Client: The target is the ATP synthase F1 complex delta/epsilon subunit N-terminal domain-containing protein from unclassified Candidatus Omnitrophota; the sequence may be one domain of it. The binder is an antibody Fv, with H: marking its heavy chain and L: its light chain, each numbered straight through from its first residue.
Target: MAPSYKLRVITPHGEAYSGDVTHTLLPAEDGLVGVLAHHAPYVTSSQGGPLRIRETDGSEKVFRVGIGFFEVAHNEATFLTQSFTSTLSH
Starting design: VH: QVQLQESGPGLVKPSETLSLTCTVSGFSISLYIWSWIRQPPGKGLEWIGYIFSGEYSKFHSPLKSRVTISVDTSKNQFSLKLSSVTAADTAVYYCAKLPIFSKKKKLSAGSNDYWGQGTLVTVSS VL: DIQMTQSPSSLSASVGDRVTITCRASENIGSRLAWYQQKQGKAPKLLLYAADSLADGVPSRFSGSGSGTDYTLTISSLQPEDFATYFCQHYLSLPFTFGQGTKLEIK

This is the structural model for those sequences.
């Protein structure tokens, strides 16, 4: 079982996502950044783009986020963003 | 034009609550992250905390038990309350918009930092 | 908390001089460092971010360098309007601590 951490995504309309994940790939200020469990404290700006997550069941989901701010510390991560939408698979 | 303006009493008695309001024009307050920063006379800058979406905030740990930051979206304002003040809380208080950085994209106006002019709050009997 | 130490605390220089200010973090901050300029009686203004990236509208005489724990702000040819106090700040993790500042006086 891969280690996991809690991810929350908060928009101006409230909490848009909450779940246990094993990996998050986020659009950070200097490129895409991957975050695994037990990551050292870290914050970054985001100009928006694709957010890819892997949930504890192994499933991967891709969302689109807007301008925002990401923080991880103490095995909890929060993405504060202006928008959060599902990317439909075809 | 983006403008931030601090307002509130310039003199607060020890043990009372310091209360400041920042009025924002040019951006919707709900879309960005807003901060309070202070600067004691002749000293450096100290980050106090930030707020997003009225309900999500983080604070500098030594101040956490005394600080509240809140948002009034109808007035496009955010506020600071600092309880149980002492002379050590005398400072110029700034409200500011947190910048959004990117090395991959040219910064836009919405990505810049913006600061109020600052307001001196003196804690004295 | 990550401590930021600036050097020197103050300096005097003449118009046209090359000026260098240093900032040391108590741990590796991975170039997550900003520089601010604060003129007397005014709010700070962002000059650089990511250690070496100029903020919008900042003149090219300002530059930044460094990595890990050691960072440098350079003004290549000092102008009269550069009289100010300069602060570094890390933004690797909360809290976003500032250096104590460097006061630059024009001779």
């Amino acid at each position: 079982m891969a280690p996991s951490y809690k991810l929350r995504v908060i928009t101006p309309h409230g909490e848009a996502y909450s779940g246990d994940v094993t990996h998050t790939l986020l659009p950070a200020e200097d490129g895409l950044v991957g975050v695994l469990a037990h990551h050292a404290p870290y914050v970054t700006s985001s100009q928006g783009g694709p957010l890819r997550i892997r949930e504890t069941d192994g499933s991967e989901k891709v969302f689109r986020v807007g301008i925002g701010f990401f923080e991880v510390a103490h095995n909890e991560a929060t993405f504060l963003t202006q928008s959060f939408t599902s990317t439909l698979s075809h | 034009q983006v403008q931030l303006q601090e307002s509130g009493p310039g003199l607060v008695k020890p043990s009372e609550t310091l209360s400041l309001t920042c009025t924002v024009s040019g951006f919707s307050i709900s879309l960005y992250i807003w901060s309070w920063i202070r600067q004691p006379p002749g000293k450096g800058l100290e980050w106090i905390g930030y707020i997003f979406s009225g309900e999500y905030s983080k604070f500098h740990s030594p101040l956490k038990s005394r600080v509240t930051i809140s948002v009034d979206t109808s007035k496009n304002q955010f506020s600071l309350k600092l309880s149980s003040v002492t002379a050590a809380d005398t400072a110029v208080y700034y409200c500011a918009k947190l910048p959004i950085f990117s090395k991959k994209k040219k910064l836009s106006a919405g990505s810049n930092d913006y600061w109020g002019q600052g307001t001196l709050v003196t804690v004295s009997s | 908390d990550i401590q930021m130490t600036q050097s020197p605390s103050s300096l005097s220089a003449s118009v046209g001089d090359r000026v260098t200010i240093t900032c040391r973090a108590s741990e590796n901050i991975g170039s997550r460092l900003a520089w601010y300029q604060q003129k007397q009686g005014k709010a700070p203004k962002l000059l650089l971010y990511a250690a070496d990236s100029l903020a919008d509208g900042v003149p090219s005489r300002f530059s930044g360098s460094g990595s890990g724990t050691d960072y440098t702000l350079t003004i290549s040819s000092l102008q009269p309007e550069d009289f100010a106090t300069y602060f570094c700040q890390h933004y690797l993790s909360l809290p976003f601590t500032f250096g104590q500042g460097t006061k630059l006086e024009i001779k």
How does this design sit on the target?

Consultant: Everything said here about structure or binding comes out of a model; none of it has been measured. In the modelled complex, the heavy chain covers a mostly greasy patch. H:Phe52 is the broadest contact, lying against target Ile10, Thr11, Pro12, Leu80 and Thr81. H:Ile33, H:Tyr50 and H:Leu98 gather around target Phe69, and H:Ile100 meets target Ile67. Charge matters at the edges: H:Lys58 forms a salt bridge with target Glu71, and L:Arg32 forms one with target Glu29. The backbone of L:Leu92 hydrogen-bonds to the backbone of target Val43, and L:Phe96 rests against target Val43 and Phe69. This is the working design until a variant is predicted to do better.

Client: Take H:Leu98→Val/L:Arg32→Phe. What do those two residues do now, and what happens when both change?

Consultant: H:Leu98 touches target Phe69. L:Arg32 pairs with target Glu29, lies along target Tyr42 and hydrogen-bonds to target Thr44. The double swap is predicted to diminish binding, so the working design is unchanged. H:Val98 has no lasting contact, and L:Phe32 only grazes target Val43. The salt bridge from H:Lys58 to target Glu71 goes too. A likely reason is that phenylalanine has no charge to offer target Glu29, though the shorter H:Val98 may share the blame.

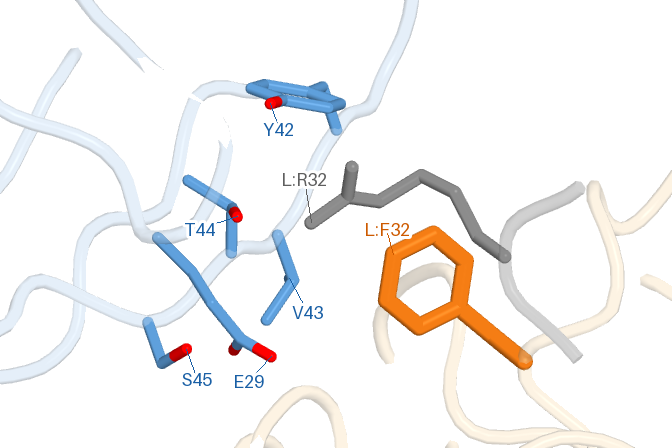
L:Arg32→Phe near target Glu29, Tyr42, Val43, Thr44 and Ser45, with the old side chain gray, the new one orange and the target blue. Dashes in these pictures mark polar contacts in a single prediction; the text counts only contacts that most of the models share.

Client: Next, H:Glu55→Lys. Does the old glutamate hold anything?

Consultant: It has no lasting contact with the target. The swap reverses its charge, and the variant is predicted to bind more weakly than the working design, which stays in place. H:Lys55 makes slight contact with target His13 and Gly14. Meanwhile the backbone hydrogen bond from H:Leu31 to target Gln82 disappears, as do the contacts of H:Tyr50 with target Phe69 and of H:Phe52 with target Pro12. Those losses probably outweigh the little that lysine gains.

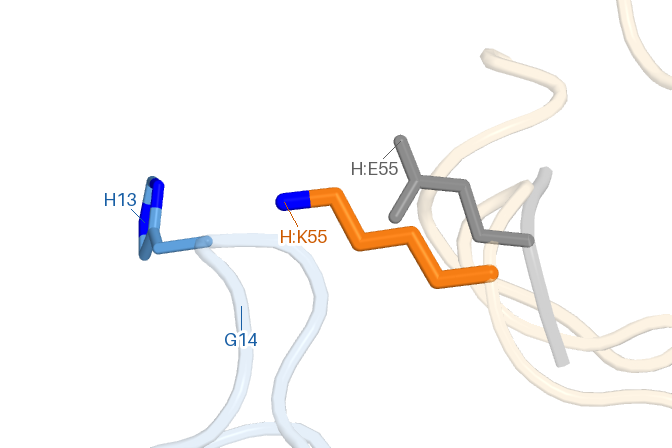
H:Glu55→Lys near target His13 and Gly14.

Client: What about H:Ile33→Leu? The isoleucine sits against target Phe69, and leucine is just as greasy.

Consultant: It is also the same size, differing only in where it branches. Even so, the swap is predicted to diminish binding, and the starting design is still the one to beat. H:Leu33 keeps its contact with target Phe69, but the whole pose shifts. H:Tyr32 and H:Ile100 now reach target Phe69 as well, while H:Tyr50 leaves it, H:Tyr56 drops its hydrogen bond to target Thr78, and H:Leu31 loses its bond to target Gln82. Side-chain shape, rather than greasiness, may be what matters here.

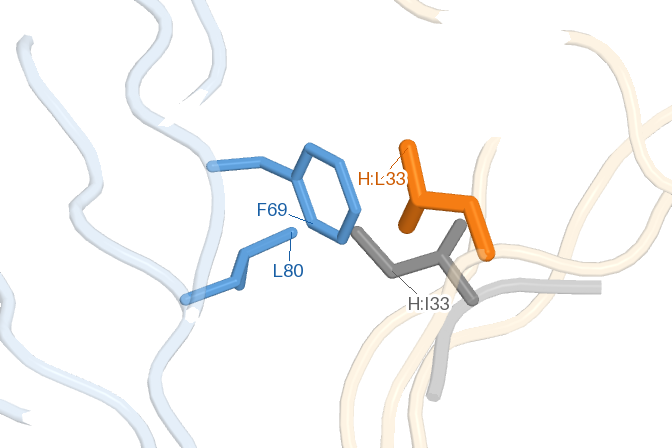
H:Ile33→Leu near target Phe69 and Leu80.

Client: Consider H:Ser53→Asn/H:Lys104→Leu. One residue is small and polar, the other long and charged.

Consultant: H:Ser53 lightly brushes target Thr11 and Pro12, and H:Lys104 lies against target Asp30 and Gly31. With both replaced, the variant is predicted to bind much more weakly, and it is set aside. The model finds no placement it can trust, so the new contacts cannot be read. Losing a positive charge beside target Asp30 could well hurt, but nothing here separates that from the effect of the bulkier asparagine.

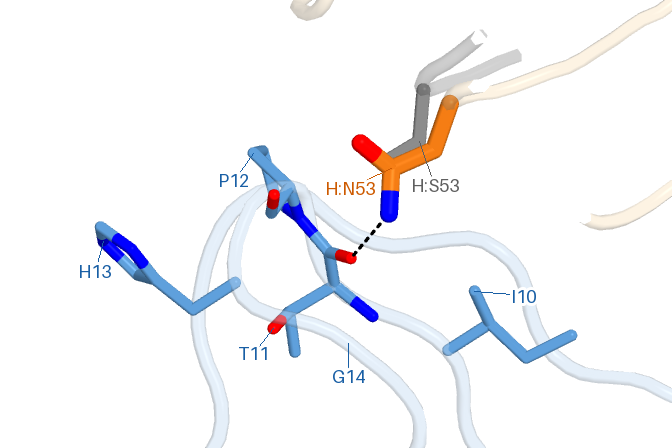
H:Ser53→Asn near target Ile10, Thr11, Pro12, His13 and Gly14.

Client: H:Ile100 touches target Ile67. Suppose H:Ile100→Met is made alone?

Consultant: Methionine is also nonpolar, but longer and more flexible. On its own, this swap is predicted to diminish binding, and the working design does not move. The predicted pose is too uncertain to show what H:Met100 touches, so the contacts offer no explanation.

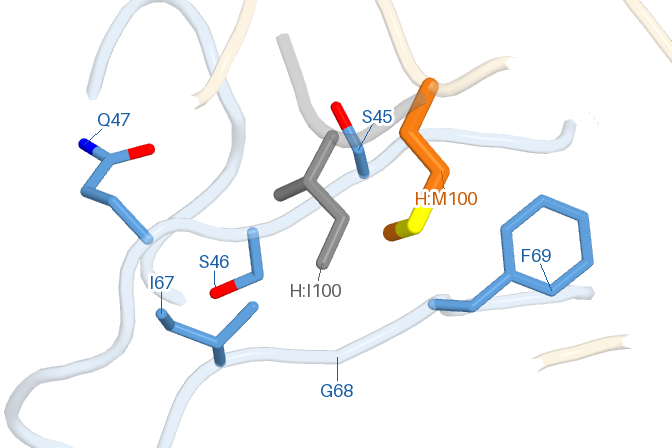
H:Ile100→Met near target Ser45, Ser46, Gln47, Ile67, Gly68 and Phe69.

Client: Then H:Tyr32→Ser. The tyrosine has only a faint contact with target Gln82.

Consultant: By contact alone, it looks expendable. Yet the variant is predicted to bind far more weakly, and the tyrosine stays. No dependable pose emerges. Such slight contact does not account for so large a drop. Perhaps the bulky aromatic ring helps support the binder's own loops, a role that small serine could not fill, but that is conjecture.

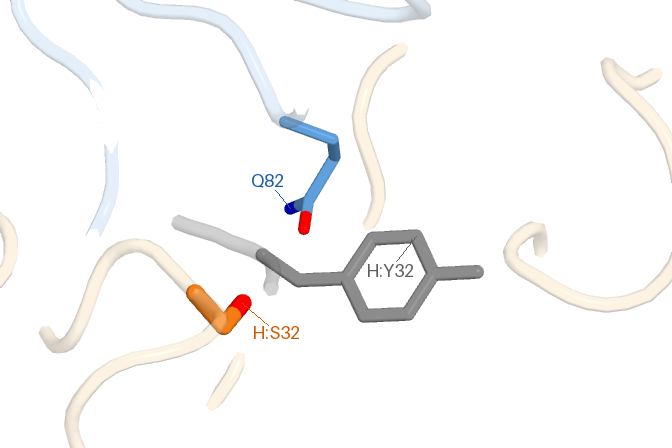
H:Tyr32→Ser near target Gln82.

Client: How about H:Phe52→Tyr/H:Lys58→His? That touches the broadest contact and a salt bridge together.

Consultant: H:Phe52 covers target Ile10, Thr11, Pro12, Leu80 and Thr81, while H:Lys58 pairs with target Glu71. Changing both is predicted to diminish binding severely, so neither swap is kept. Again, the model gives no placement worth interpreting. Tyrosine brings a polar hydroxyl to a largely greasy contact, and histidine is shorter than lysine and often uncharged. Either could be costly, and the pair cannot say which matters more.

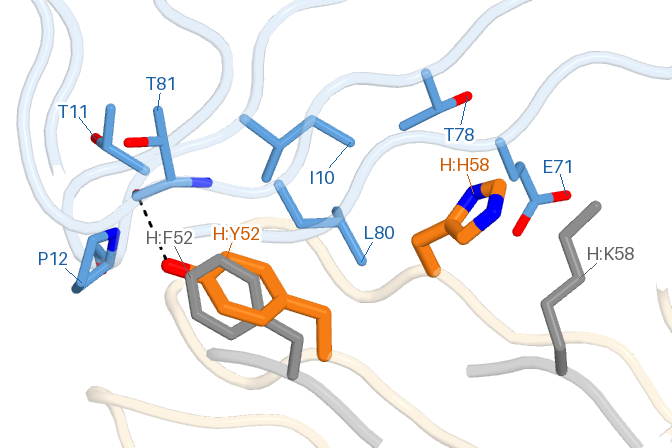
H:Phe52→Tyr and H:Lys58→His near target Ile10, Thr11, Pro12, Glu71, Thr78, Leu80 and Thr81.

Client: On the light chain, L:Arg32→Tyr/L:Leu92→Ile. The arginine has its salt bridge with target Glu29; what does the leucine contribute?

Consultant: Its recorded bond to target Val43 runs from backbone to backbone, so the side chain is not directly involved. The double variant is predicted to bind far more weakly than the working design, which therefore remains. There is no reliable pose to compare. Tyrosine lacks the positive charge that faces target Glu29, which is a plausible cause, though this variant alone cannot clear L:Ile92.

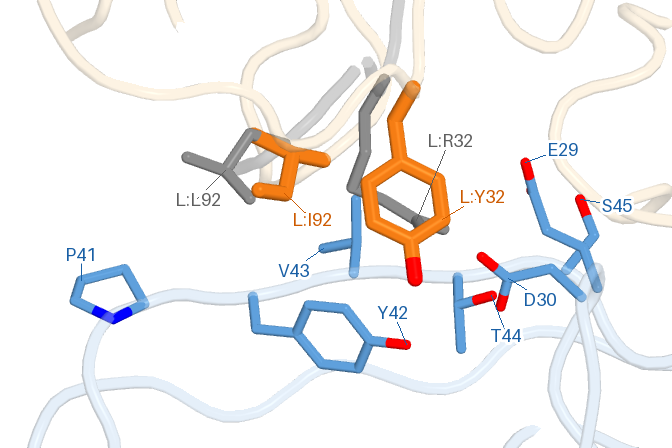
L:Arg32→Tyr and L:Leu92→Ile, with the variant laid onto the earlier design's pose, near target Glu29, Asp30, Pro41, Tyr42, Val43, Thr44 and Ser45.

Client: And H:Ile33→Thr/H:Ile100→Leu? Those isoleucines meet target Phe69 and Ile67, respectively.

Consultant: One swap brings in a polar group, and the other keeps a greasy side chain of equal size. Together they are predicted to weaken binding by a wide margin, leaving the working design as it was. The model cannot settle on a pose. Threonine is smaller and more polar than isoleucine, so it may suit target Phe69 poorly, but the part played by H:Leu100 remains unknown.

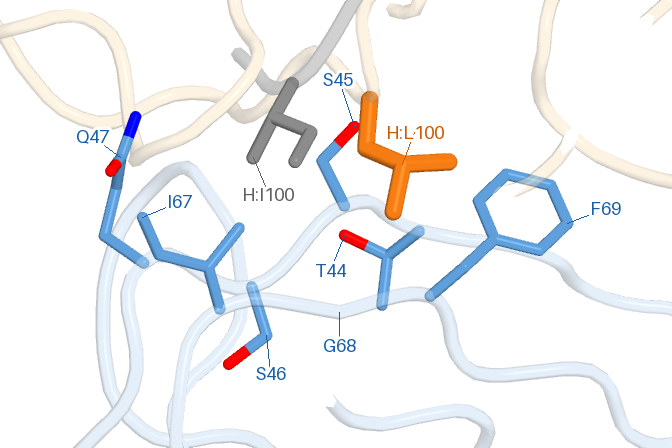
H:Ile100→Leu, with the variant laid onto the earlier design's pose, near target Thr44, Ser45, Ser46, Gln47, Ile67, Gly68 and Phe69.

Client: What if H:Glu55→Lys/H:Ile100→Met are made together? The glutamate has no lasting contact, and the isoleucine touches target Ile67.

Consultant: As a pair, they are predicted to boost binding, and this variant becomes the working design. H:Lys55 now rests against target Gly14, and H:Met100 reaches target Ser45, Ile67 and Gly68. The side chain of H:Ser102 also gains a hydrogen bond to the backbone of target Glu29. There are losses around that glutamate: H:Phe101 moves off it, and H:Lys103 and L:Tyr91 give up their hydrogen bonds to it. Methionine's length may help it touch more of the target. Each swap alone is predicted to diminish binding, so the gain belongs to the combination.

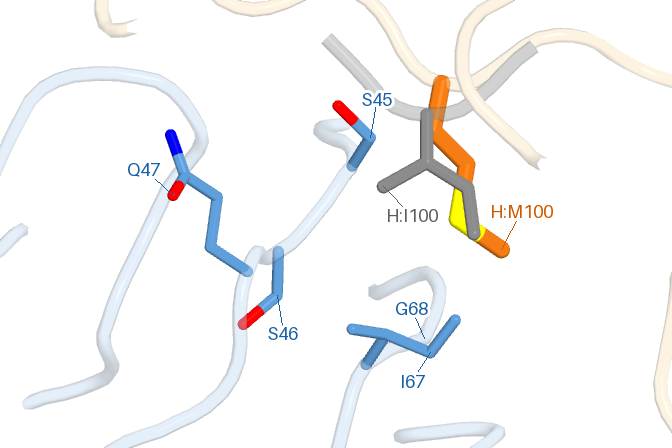
H:Ile100→Met near target Ser45, Ser46, Gln47, Ile67 and Gly68.

Client: Starting from that pair, try H:Asn112→Gly. Does the asparagine reach the target?

Consultant: No, it makes no lasting contact. The swap removes its whole side chain, and the variant is predicted to bind more tightly still, so it becomes the working design. H:Gly112 does not touch the target either. The one gain noted is H:Leu31 settling against target Gln82. That hardly explains the improvement; glycine's extra flexibility might let the loop adjust, but the contacts do not show it.

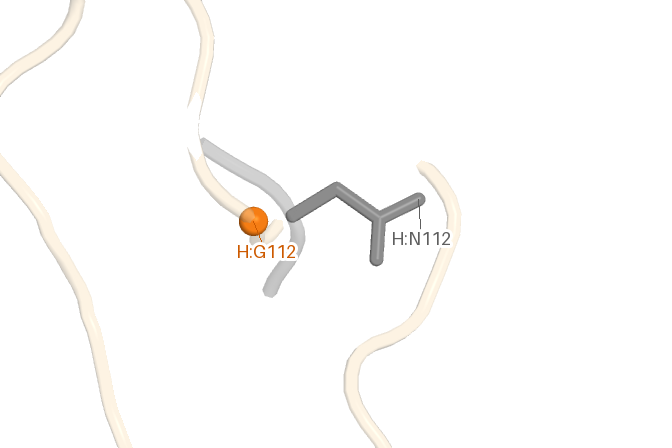
H:Asn112→Gly, where no target residue is close enough to be drawn.

Client: With all three swaps in place, consider H:Ser102→Lys/L:Phe96→Leu.

Consultant: H:Ser102 hydrogen-bonds through its side chain to the backbone of target Glu29, and L:Phe96 lies against target Val43. Replacing both is predicted to diminish binding greatly, so the working design holds. H:Lys102 does lie along target Glu29 and Asp30, where its charge should be welcome, but L:Leu96 has no lasting contact. H:Leu98 also leaves target Phe69, and H:Met100 leaves target Ser45. Losing the aromatic ring at L:96 may be part of the problem, though the two effects cannot be separated.

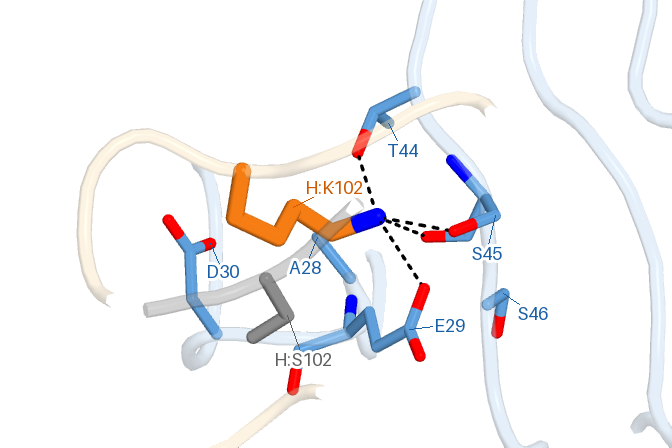
H:Ser102→Lys, with the old binder laid onto the new pose, near target Ala28, Glu29, Asp30, Thr44, Ser45 and Ser46.

Client: Now H:Ser53→Ala/L:Phe96→Ile. The serine touches target Pro12, and the phenylalanine touches target Val43.

Consultant: This variant, too, is predicted to bind far more weakly, and the working design stands. H:Ala53 keeps the contact with target Pro12, whereas L:Ile96 holds nothing steadily. H:Phe52 loses target Pro12, H:Lys55 loses target Gly14, and the hydrogen bond from H:Ser102 vanishes. Isoleucine is greasy but not aromatic, so the missing ring is a reasonable suspect; H:Ala53 is not ruled out.

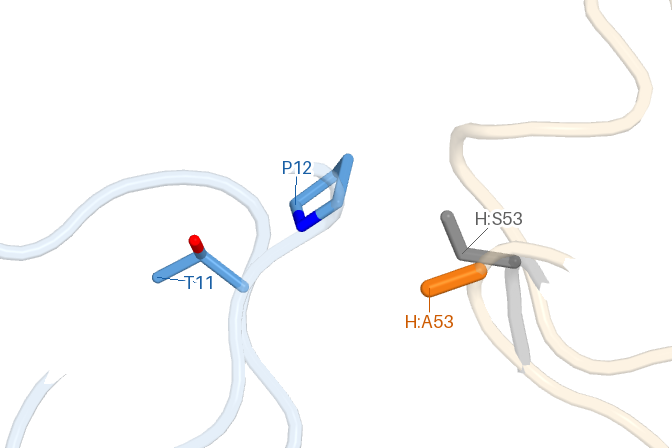
H:Ser53→Ala near target Thr11 and Pro12.

Client: Suppose the ring at that position gets larger instead: L:Arg32→His/L:Phe96→Trp.

Consultant: In the working design, L:Arg32 pairs with target Glu29 and hydrogen-bonds to the backbone of target Val43, which L:Phe96 also touches. The double swap is predicted to diminish binding, and it is not adopted. L:His32 loses both links. L:Trp96 turns up against target Phe69, and H:Tyr50 gains contact there plus a hydrogen bond to target Glu71, but H:Leu98 leaves target Phe69 and H:Lys55 leaves target Gly14. Histidine's weaker positive charge probably serves target Glu29 less well, though tryptophan's bulk may matter too.

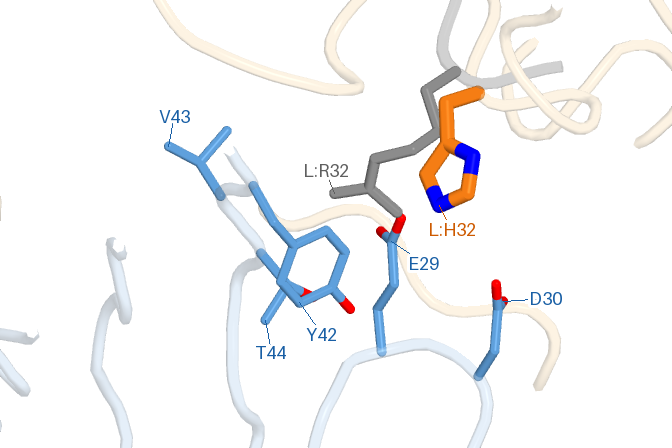
L:Arg32→His near target Glu29, Asp30, Tyr42, Val43 and Thr44.

Client: What about H:Tyr32→Arg/L:Leu94→Val? The tyrosine still only skims target Gln82.

Consultant: L:Leu94 does more, touching target Val43 and Glu71. The pair of swaps is predicted to bind much more weakly, so both original residues remain. The pose is too unsure to reveal new contacts. Arginine is large but not aromatic, so losing the ring at H:32 may again be harmful; the shorter L:Val94 could also contribute.

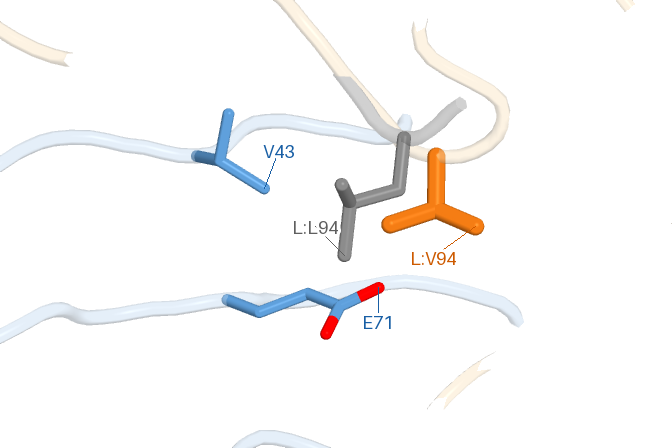
L:Leu94→Val near target Val43 and Glu71.

Client: And L:Leu92→Ile by itself, in the current working design?

Consultant: L:Leu92 holds target Val43 backbone to backbone. The swap is predicted to leave binding about the same, so the working design is kept. L:Ile92 preserves that bond, L:Arg32 gains contact with target Thr44, and L:Leu94 lets go of target Val43. The likely reason for so little change is that the bond does not depend on the side chain, and the two residues match in size and greasiness.

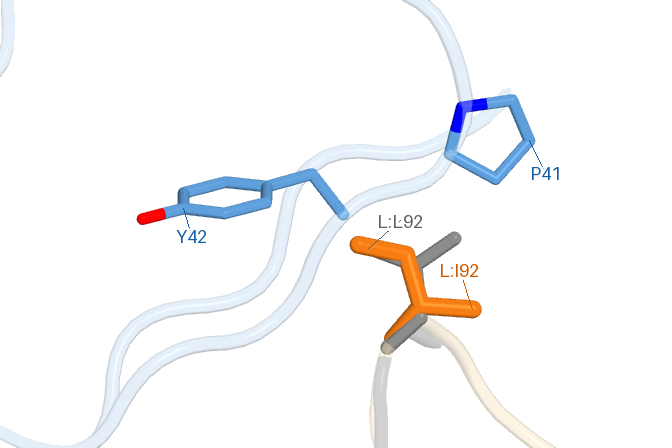
L:Leu92→Ile near target Pro41 and Tyr42.

Client: Which design comes out on top?

Consultant: The variant carrying H:Glu55→Lys/H:Ile100→Met/H:Asn112→Gly. It is predicted to bind far more tightly than the starting design, with a confidently modelled interface.
Final design: VH: QVQLQESGPGLVKPSETLSLTCTVSGFSISLYIWSWIRQPPGKGLEWIGYIFSGKYSKFHSPLKSRVTISVDTSKNQFSLKLSSVTAADTAVYYCAKLPMFSKKKKLSAGSGDYWGQGTLVTVSS VL: DIQMTQSPSSLSASVGDRVTITCRASENIGSRLAWYQQKQGKAPKLLLYAADSLADGVPSRFSGSGSGTDYTLTISSLQPEDFATYFCQHYLSLPFTFGQGTKLEIK

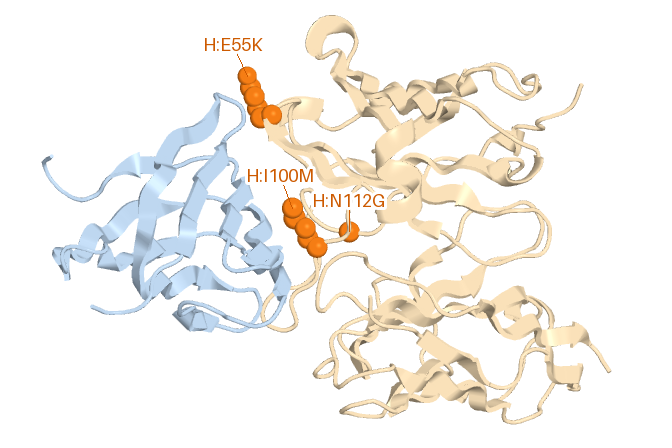
The whole final complex, with the target pale blue, the binder pale orange and the side chains that differ from the start as orange spheres.

Client: So what does this target want from a binder?

Consultant: The predictions favor a greasy heavy-chain core with charged contacts around it. At H:52, they favor keeping phenylalanine across target Ile10, Pro12 and Leu80; tyrosine fails, though only alongside a change at H:58. At H:33, isoleucine is preferred against target Phe69 and Leu80: leucine alone is worse, and threonine is worse in a pair. H:Leu98 also serves target Phe69, and trimming it looks unwise, though that was only tried in a pair. Methionine at H:100 is favored together with lysine at H:55, not alone.

For charge, the predictions favor lysine at H:58 facing target Glu71, lysine at H:104 near target Asp30, and especially arginine at L:32 facing target Glu29. Phenylalanine, tyrosine and histidine all do worse at L:32, though always with a second swap. At L:96, phenylalanine is the safest choice beside target Val43; leucine, isoleucine and tryptophan all appear in weaker pairs. L:92 tolerates leucine or isoleucine, provided its backbone bond to target Val43 survives.

Finally, contact is not the whole story. H:Tyr32 scarcely meets the target, yet the predictions favor keeping it, while glycine at H:112 helps without touching the target at all. What to avoid, then, is stripping charge that faces target Glu29, putting polar groups into the greasy core, and assuming that a residue with little contact is free to change.